Target, a toxin (possibly a single domain of it): MANYKLTNKAVQDLTNIWDYTFDKWSEDQADKYYNLLLDTCRDIANNPKLGKNYEGVRPDLFGLKTNRHIVFYRKLDDSIVEITRILHDRMDLKNRISE

Starting binder, a 126-residue nanobody (VHH): QVQLQESGGGLVQAGGSLRLSCAASGRGSSLSVMGWYRQAPGKEREFVATITSDGSTYYADSVKGRFTISRDNAKNTVYLQMNSLKPEDTAVYYCAAARPFYGLSVELIRQLMQYWGQGTQVTVSS

In silico complex, binder last:
């Protein structure tokens, strides 16, 4: 079973995305999108090559786009990935990732 | 948004009992996972117990058989009945909650606790 970790900022990103989706659409849509993002995290853990390299933003950073968000991650030394941020694709990625 | 408020902490003698309550309020406060964590002075926060909206429970080994977690979904409230208390149970107890999940492990669910209360002190005197 492939595992992944989330940073505290990544968990906060998920929470903010749920809150925004709930305000904009509905609880059902917020739940569905939240679980879609978690499915993306699981897919990354099962195959870390799925994401593209974001070396222009930060060395050793990878990202996989799902709908309007990018799930950012880095590969740890064993077979574990760390989900570092989950940011909207129109955000200032350099600024948000250096936070 | 979601706010968690603990109550029921206090001072109790070893062997005694306490019942903690935590109510969730605010927008989107019907949460699929609720639970309790604790932090003793100078130590890292540790898992105590979780309960899902379907009533499934999970406990740390150190509290199994002594603590019981339960929830009232209609009130968005989780309870921790703590029996046979020991001095090593002394800690600040934090309520925590997380959004709905699909097919996640217990370890990952614990990483996804998104909402936290301010904590309630439990002190067990010997």
């Amino acid at each position: 079973m492939a595992n992944y970790k989330l940073t505290n900022k990544a968990v906060q990103d998920l929470t903010n995305i749920w809150d925004y989706t709930f305000d904009k659409w509905s609880e059902d849509q917020a739940d569905k999108y939240y679980n879609l993002l978690l499915d993306t995290c699981r897919d990354i853990a099962n195959n870390p090559k799925l994401g593209k390299n974001y070396e222009g933003v930060r060395p050793d950073l990878f990202g996989l786009k799902t709908n309007r968000h990018i799930v950012f991650y880095r590969k740890l030394d064993d077979s574990i990935v760390e989900i570092t941020r989950i940011l909207h694709d129109r955000m200032d990625l350099k600024n948000r990732i250096s936070e | 948004q979601v706010q968690l408020q603990e109550s029921g902490g206090g001072l109790v003698q070893a062997g005694g009992s306490l019942r903690l309550s935590c109510a969730a309020s605010g927008r989107g406060s019907s949460l699929s996972v609720m639970g309790w964590y604790r932090q003793a002075p100078g130590k890292e926060r540790e898992f105590v117990a979780t309960i899902t909206s379907d009533g499934s429970t999970y406990y740390a080994d150190s509290v199994k058989g002594r603590f019981t977690i339960s929830r009232d979904n209609a009130k968005n409230t989780v309870y921790l009945q703590m029996n046979s208390l020991k001095p090593e149970d002394t800690a600040v107890y934090y309520c925590a909650a997380a959004r709905p999940f699909y097919g996640l492990s217990v370890e990952l669910i614990r990483q996804l606790m998104q909402y936290w209360g301010q904590g309630t002190q439990v002190t067990v005197s010997s």

The site was a largely helical face of the toxin, where W18, F22, Y34 and L38 lay among the acidic residues D19, D23 and D31, with Y4 and L6 on an adjoining strand. The starting nanobody approached mainly through CDR3. Its R99 lay against target W18 and Y34 and formed a salt bridge with D19, while its L108, Q111 and L112 met the strand. In CDR1, R27 reached target F22 and D23. Residues are numbered sequentially along each chain, not by an antibody scheme. All structures and changes in binding described here were computed, and none was measured.

Each design was made from, and compared with, the best one so far, called the reference. The starting nanobody was the first reference.

Q111→G/L112→G left predicted affinity about the same, and the reference was kept. Binder Q111 had hydrogen-bonded to the backbone of target L6, and L112 had rested against target L6 and L38. The glycines gave up these interactions, but elsewhere in CDR3 the P100 backbone gained a hydrogen bond to target Y34, and Y102 met target L38. These gains may have offset the loss of the two side chains.

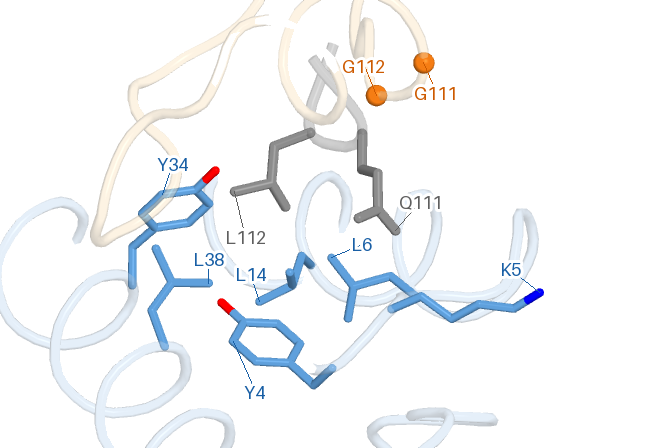
Binder Q111→G/L112→G near target K5, L6, Y34 and L38, with old side chains in gray, new ones in orange and target residues in blue. Only one of the repeated predictions is pictured each time, with dashes for its possible hydrogen bonds; the text counts only contacts that most of the models share.

R99→T/L108→N was predicted to destabilize the complex and was discarded. The nanobody could not be placed reliably, so its new contacts were unknown. Threonine is uncharged and probably too short to span target W18, Y34 and D19 as arginine had, while asparagine offers target Y4 a polar amide in place of a hydrophobic surface. Either substitution could have been responsible.

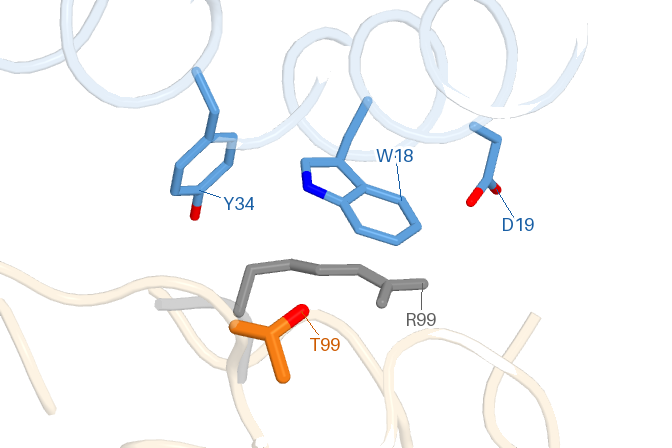
Binder R99→T beside target W18, D19 and Y34.

With F101→Y/Q114→G, predicted affinity was much higher, and this design became the reference. Binder F101 had only grazed target N35 and L38, whereas Y101 settled against L38 and hydrogen-bonded to D39, whose carboxylate is a good partner for a tyrosine hydroxyl. G114 gave up the glutamine's packing against target V11, T15 and Y34 and its hydrogen bonds to the latter two. Meanwhile, the backbones of binder P100 and Y102 gained hydrogen bonds to target N35, and Q111 met target K5. The loop appeared to have reseated along the helix, although the share of each substitution could not be separated.

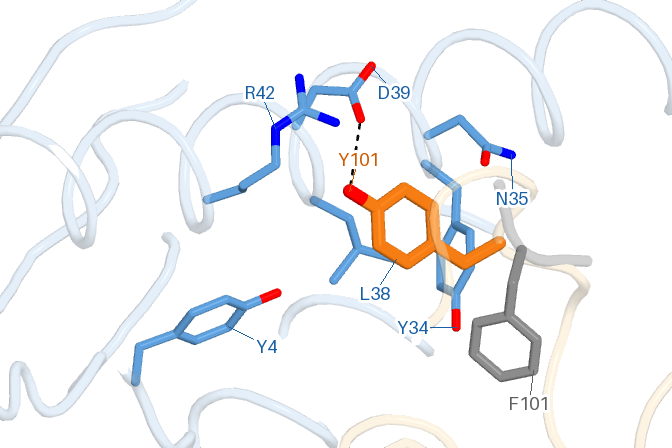
Binder F101→Y among target Y34, N35, L38, D39 and R42.

Predicted affinity was lower for S29→R/Y115→I, which was not retained. Binder S29 had hydrogen-bonded to target E27 through both backbone and side chain, but arginine, despite its complementary charge, only brushed that glutamate. Binder Y115 had lain against target T15 and hydrogen-bonded to D19, whereas isoleucine, shorter and without a hydroxyl, kept only marginal contact with T15. The loss of hydrogen bonds to these acidic residues was a likely cause.

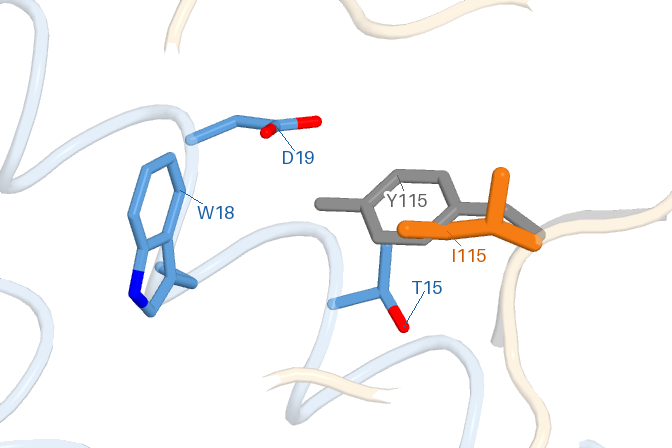
Binder Y115→I with target T15, W18 and D19.

R99→Y/L104→G was predicted to stabilize the complex, and both substitutions were carried forward. In the reference, binder R99 still touched target W18 and Y34 but no longer formed its salt bridge with D19. Y99 packed against all three and T15, hydrogen-bonded to D19, and bonded through its backbone to Y34. CDR1 also engaged more fully, as R27 and S30 met target W18 and R27 gained a salt bridge with D19. Binder position 104 made no lasting contact before or after. Tyrosine's fit to this aromatic and acidic patch was therefore the likelier explanation, though glycine may have altered the loop's shape.

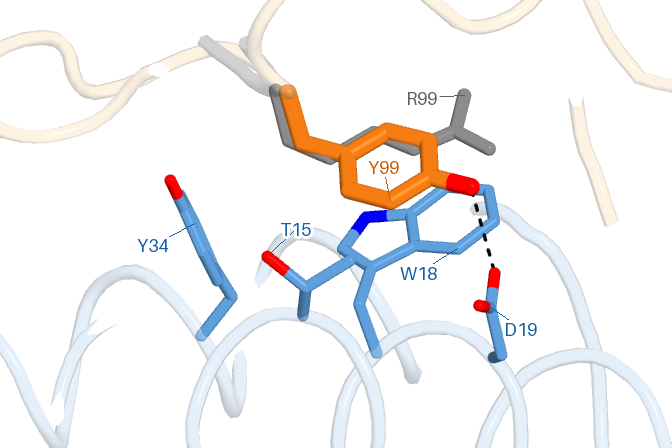
Binder R99→Y facing target T15, W18, D19 and Y34.

Y99→N/G114→K gave a much lower predicted affinity and was dropped. N99 still touched target W18 and Y34 but lost the tyrosine's hydrogen bonds and its packing against T15 and D19. Binder K114 took up contact with T15 and formed a salt bridge with D19, while the recent CDR1 gains at target W18 and D19 disappeared. The lysine may have competed with binder R27 for the same carboxylate, so that one salt bridge merely replaced another as packing was lost.

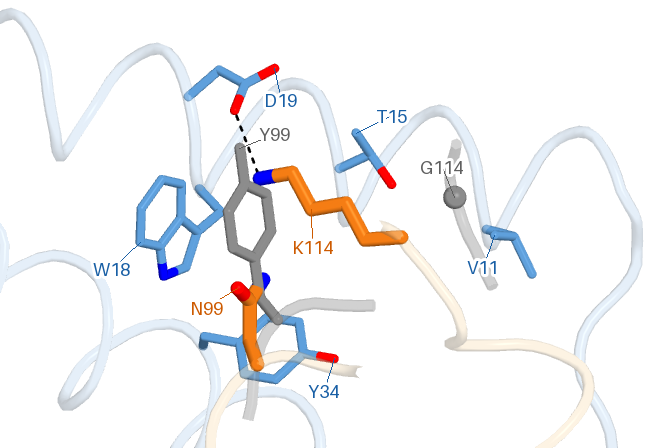
Binder Y99→N/G114→K near target V11, T15, W18, D19 and Y34.

A large destabilization was predicted for S30→K/L112→D, so the reference stood. Binder S30 had touched target W18 and hydrogen-bonded to E27, and L112 had sat against target L6 and L38. No dependable arrangement of the new complex emerged. Burying an aspartate beside two leucines would be costly, and lysine might not fit where serine had, but both explanations remained inferences.

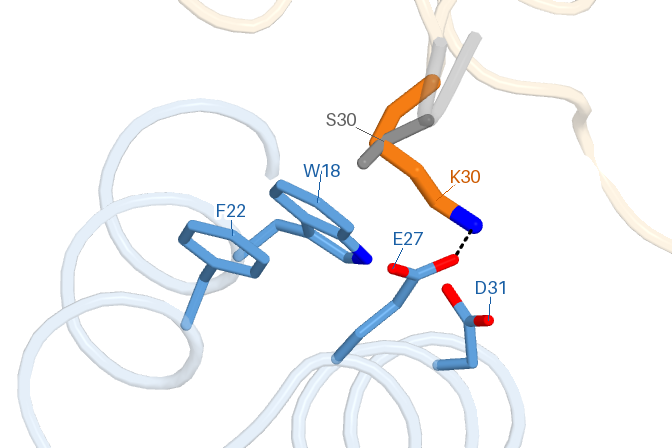
Binder S30→K with target W18, F22, E27 and D31.

S32→A/Y101→F lowered predicted affinity and was set aside. Binder position 32 had no persistent contact with the toxin as either residue. F101 kept its packing against target L38 but lost contact with N35 and the hydrogen bond to D39, and the backbone bond from binder Y99 to target Y34 also went. This supported a role for the Y101 hydroxyl in seating the loop, although an indirect effect of A32 could not be excluded.

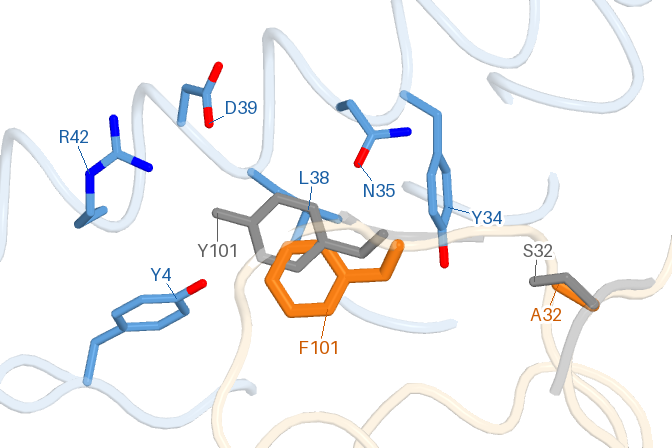
Binder S32→A/Y101→F, shown with target Y34, N35, L38 and D39.

For S30→N/P100→F, the complex was predicted to be less stable, and neither substitution was kept. N30 touched target E27 without the serine's hydrogen bond and no longer met W18. F100 preserved the backbone bond to target N35, but its ring added no packing, and neighbouring binder Y99 stopped packing against target T15 and D19. Proline restricts the backbone, so its removal may have loosened the positioning of Y99.

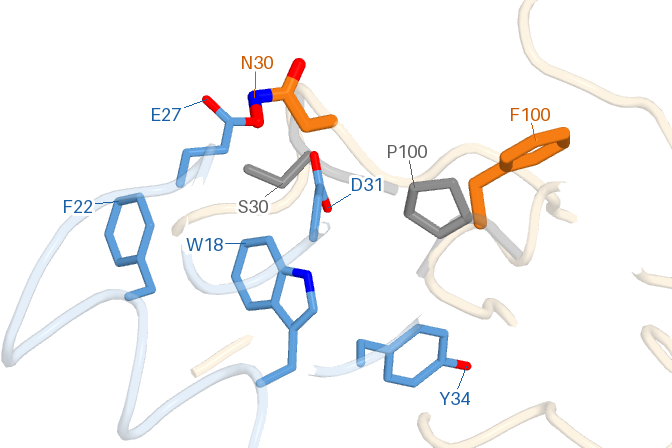
Binder S30→N/P100→F beside target W18, F22, E27, D31 and Y34.

Y99→D/L112→W was predicted to destabilize the complex severely and was rejected. The variant's position on the toxin was too uncertain for contacts to be assigned. Aspartate removed the ring that had met target W18 and Y34 and would bring a negative charge close to target D19. Tryptophan may also have been too bulky for the leucine's place against target L6 and L38.

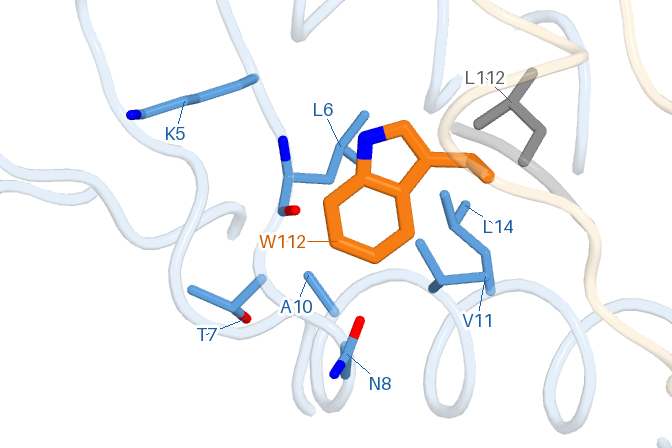
Binder L112→W, overlaid on the reference pose, near target K5, L6, V11 and L14.

Predicted affinity was higher with S105→T/L108→I, which became the reference. Neither serine nor threonine at binder position 105 held a consistent contact in this comparison, and I108 lay against target Y4 as leucine had. The contacts thus did not explain the gain. Both new residues are branched at the β-carbon and might have steadied this part of CDR3.

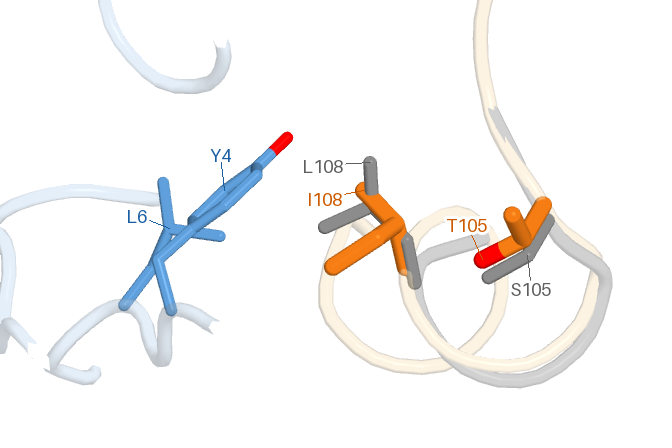
Binder S105→T/L108→I near target Y4 and L6.

The single substitution T52→L was predicted to stabilize the complex and was carried forward. This CDR2 position had no sustained contact with the toxin in either form, and the only contact change was that binder Y99 ceased to pack against target T15. The benefit could be assigned to the leucine, but the interface offered no reason for it. An effect on the nanobody's own packing was possible.

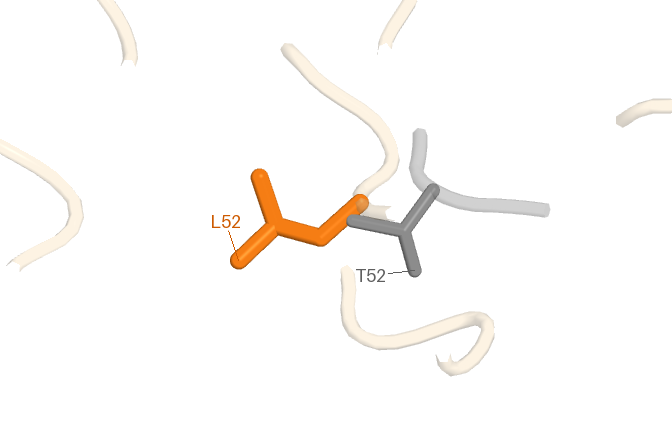
Binder T52→L, with no target residue near enough to be drawn.

R27→Y made no appreciable difference to predicted affinity, and arginine was retained. Binder R27 had lain against target W18 and F22 and formed salt bridges with D19 and D23, whereas tyrosine kept only the F22 contact. The salt bridges may have contributed little net stability, as is common for charges exposed to water, or ring packing against F22 may have made up for them.

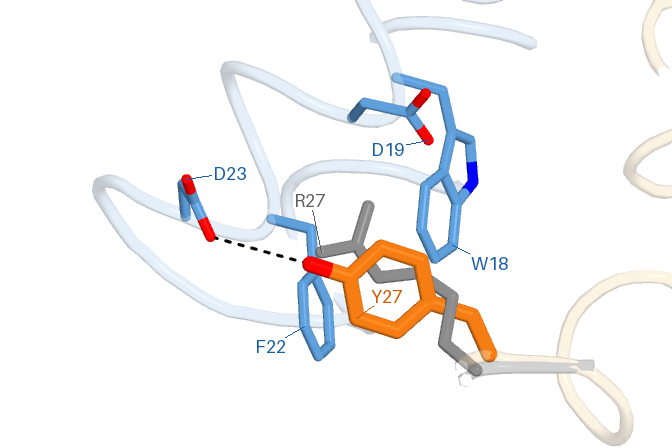
Binder R27→Y beside target W18, D19, F22 and D23.

With Y99→L/L112→F, predicted affinity was far lower, and the reference was unchanged. The modelling gave no trustworthy placement for this design. Leucine at 99 could supply neither an aromatic face to target W18 and Y34 nor a hydroxyl to D19, and phenylalanine at 112 may have crowded target L6 and L38. Keeping both positions hydrophobic was evidently not sufficient.

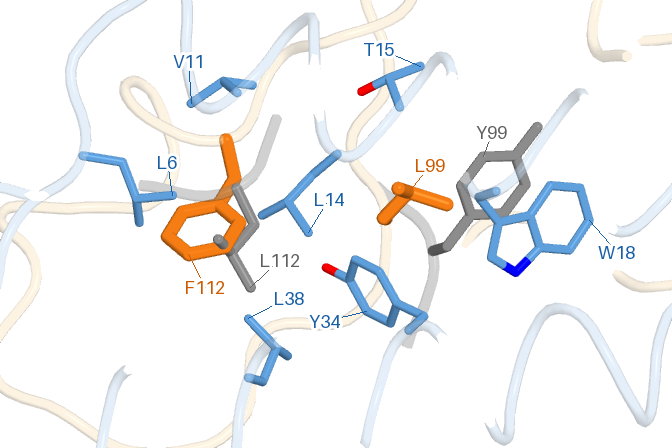
Binder Y99→L/L112→F among target L6, T15, W18, Y34 and L38.

Y99→F/P100→V was predicted to destabilize the complex and was not adopted. F99 packed against target T15, W18 and Y34 and kept its backbone bond to Y34, but lost both the packing and the hydrogen bond with D19. V100 maintained the backbone bond to target N35. Elsewhere, binder R27 left target W18, and the backbone of binder Q1 bonded to D19. The ring seemed to preserve much of the fit, with the missing hydroxyl, the missing proline or both accounting for the decline.

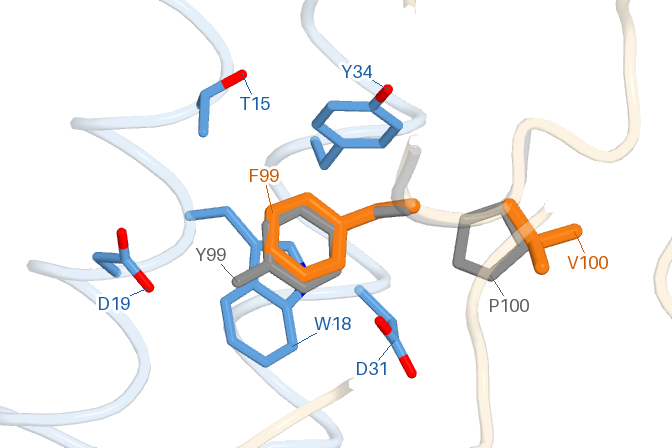
Binder Y99→F/P100→V with target T15, W18, D19, D31 and Y34.

Predicted affinity was essentially unchanged by S30→W/Q111→W, so the reference remained. W30 spread across target W18, F22 and E27 and, like serine, hydrogen-bonded to E27. W111 lost the glutamine's hydrogen bonds to the backbone of target Y4 and L6, along with its packing against L6, and only skimmed V11. A gain in CDR1 may have balanced a loss at the strand, or both effects may have been small.

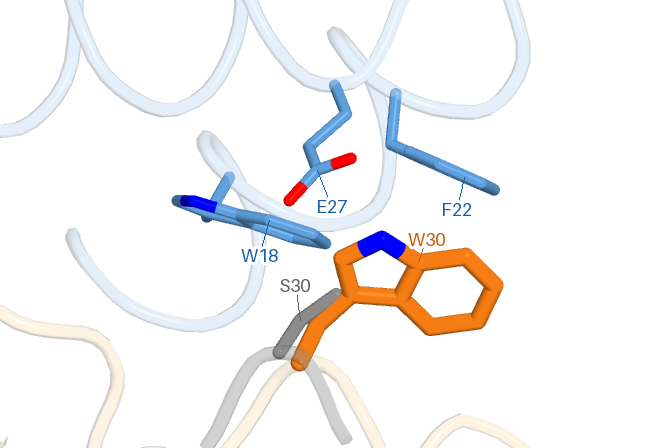
Binder S30→W facing target W18, F22 and E27.

The best design overall was the reference established by T52→L. It carried T52→L/R99→Y/F101→Y/L104→G/S105→T/L108→I/Q114→G, its predicted affinity was much higher than that of the starting nanobody, and its interface was modelled with confidence.

Final sequence: QVQLQESGGGLVQAGGSLRLSCAASGRGSSLSVMGWYRQAPGKEREFVATILSDGSTYYADSVKGRFTISRDNAKNTVYLQMNSLKPEDTAVYYCAAAYPYYGGTVEIIRQLMGYWGQGTQVTVSS

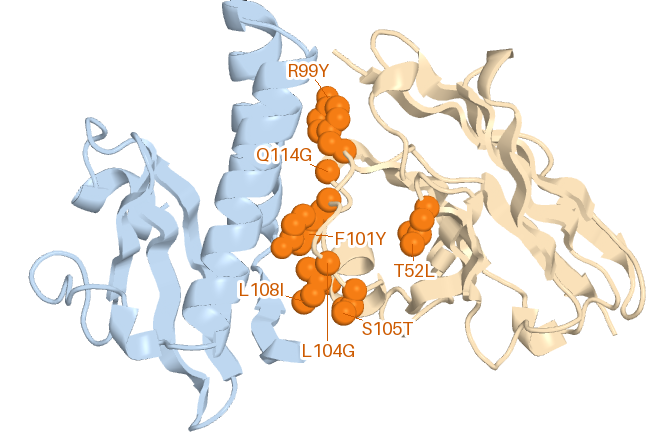
The whole final complex, with the toxin in pale blue, the nanobody in pale orange and the side chains that differ from the start as orange spheres.

Taken together, the predictions favored an interface built on CDR3 tyrosines that each combined ring packing with a hydrogen bond to an aspartate. Binder Y99 covered target W18 and Y34 and bonded to D19, Y101 covered target N35 and L38 and bonded to D39, and Y115 joined target T15 to D19. The backbones of binder P100 and Y102 held target N35, with proline at 100 and glycine at 114 present in the best designs. In CDR1, position 30 was best served by a side chain that both touched target W18 and hydrogen-bonded to E27, as serine and tryptophan did, while position 27 accepted arginine or tyrosine. Along the strand, binder T105 met target M1 in the final model, I108 met target Y4, and Q111 and L112 met target L6, although that pair could be replaced by glycines without evident cost. Leucine was favored at binder position 52 despite making no lasting contact.

The predictions disfavored designs that put a non-aromatic residue in place of Y99, removed the hydroxyl at 99, 101 or 115, replaced P100, or placed a charged or aromatic side chain at 112. Designs that added a positive charge at binder position 29, 30 or 114 also had lower predicted affinity, despite the acidic site. Because these substitutions came in pairs, each warning is provisional, but the pattern favored meeting this toxin's carboxylates with well-placed hydrogen-bond donors, supported by packing, over simply adding opposite charge.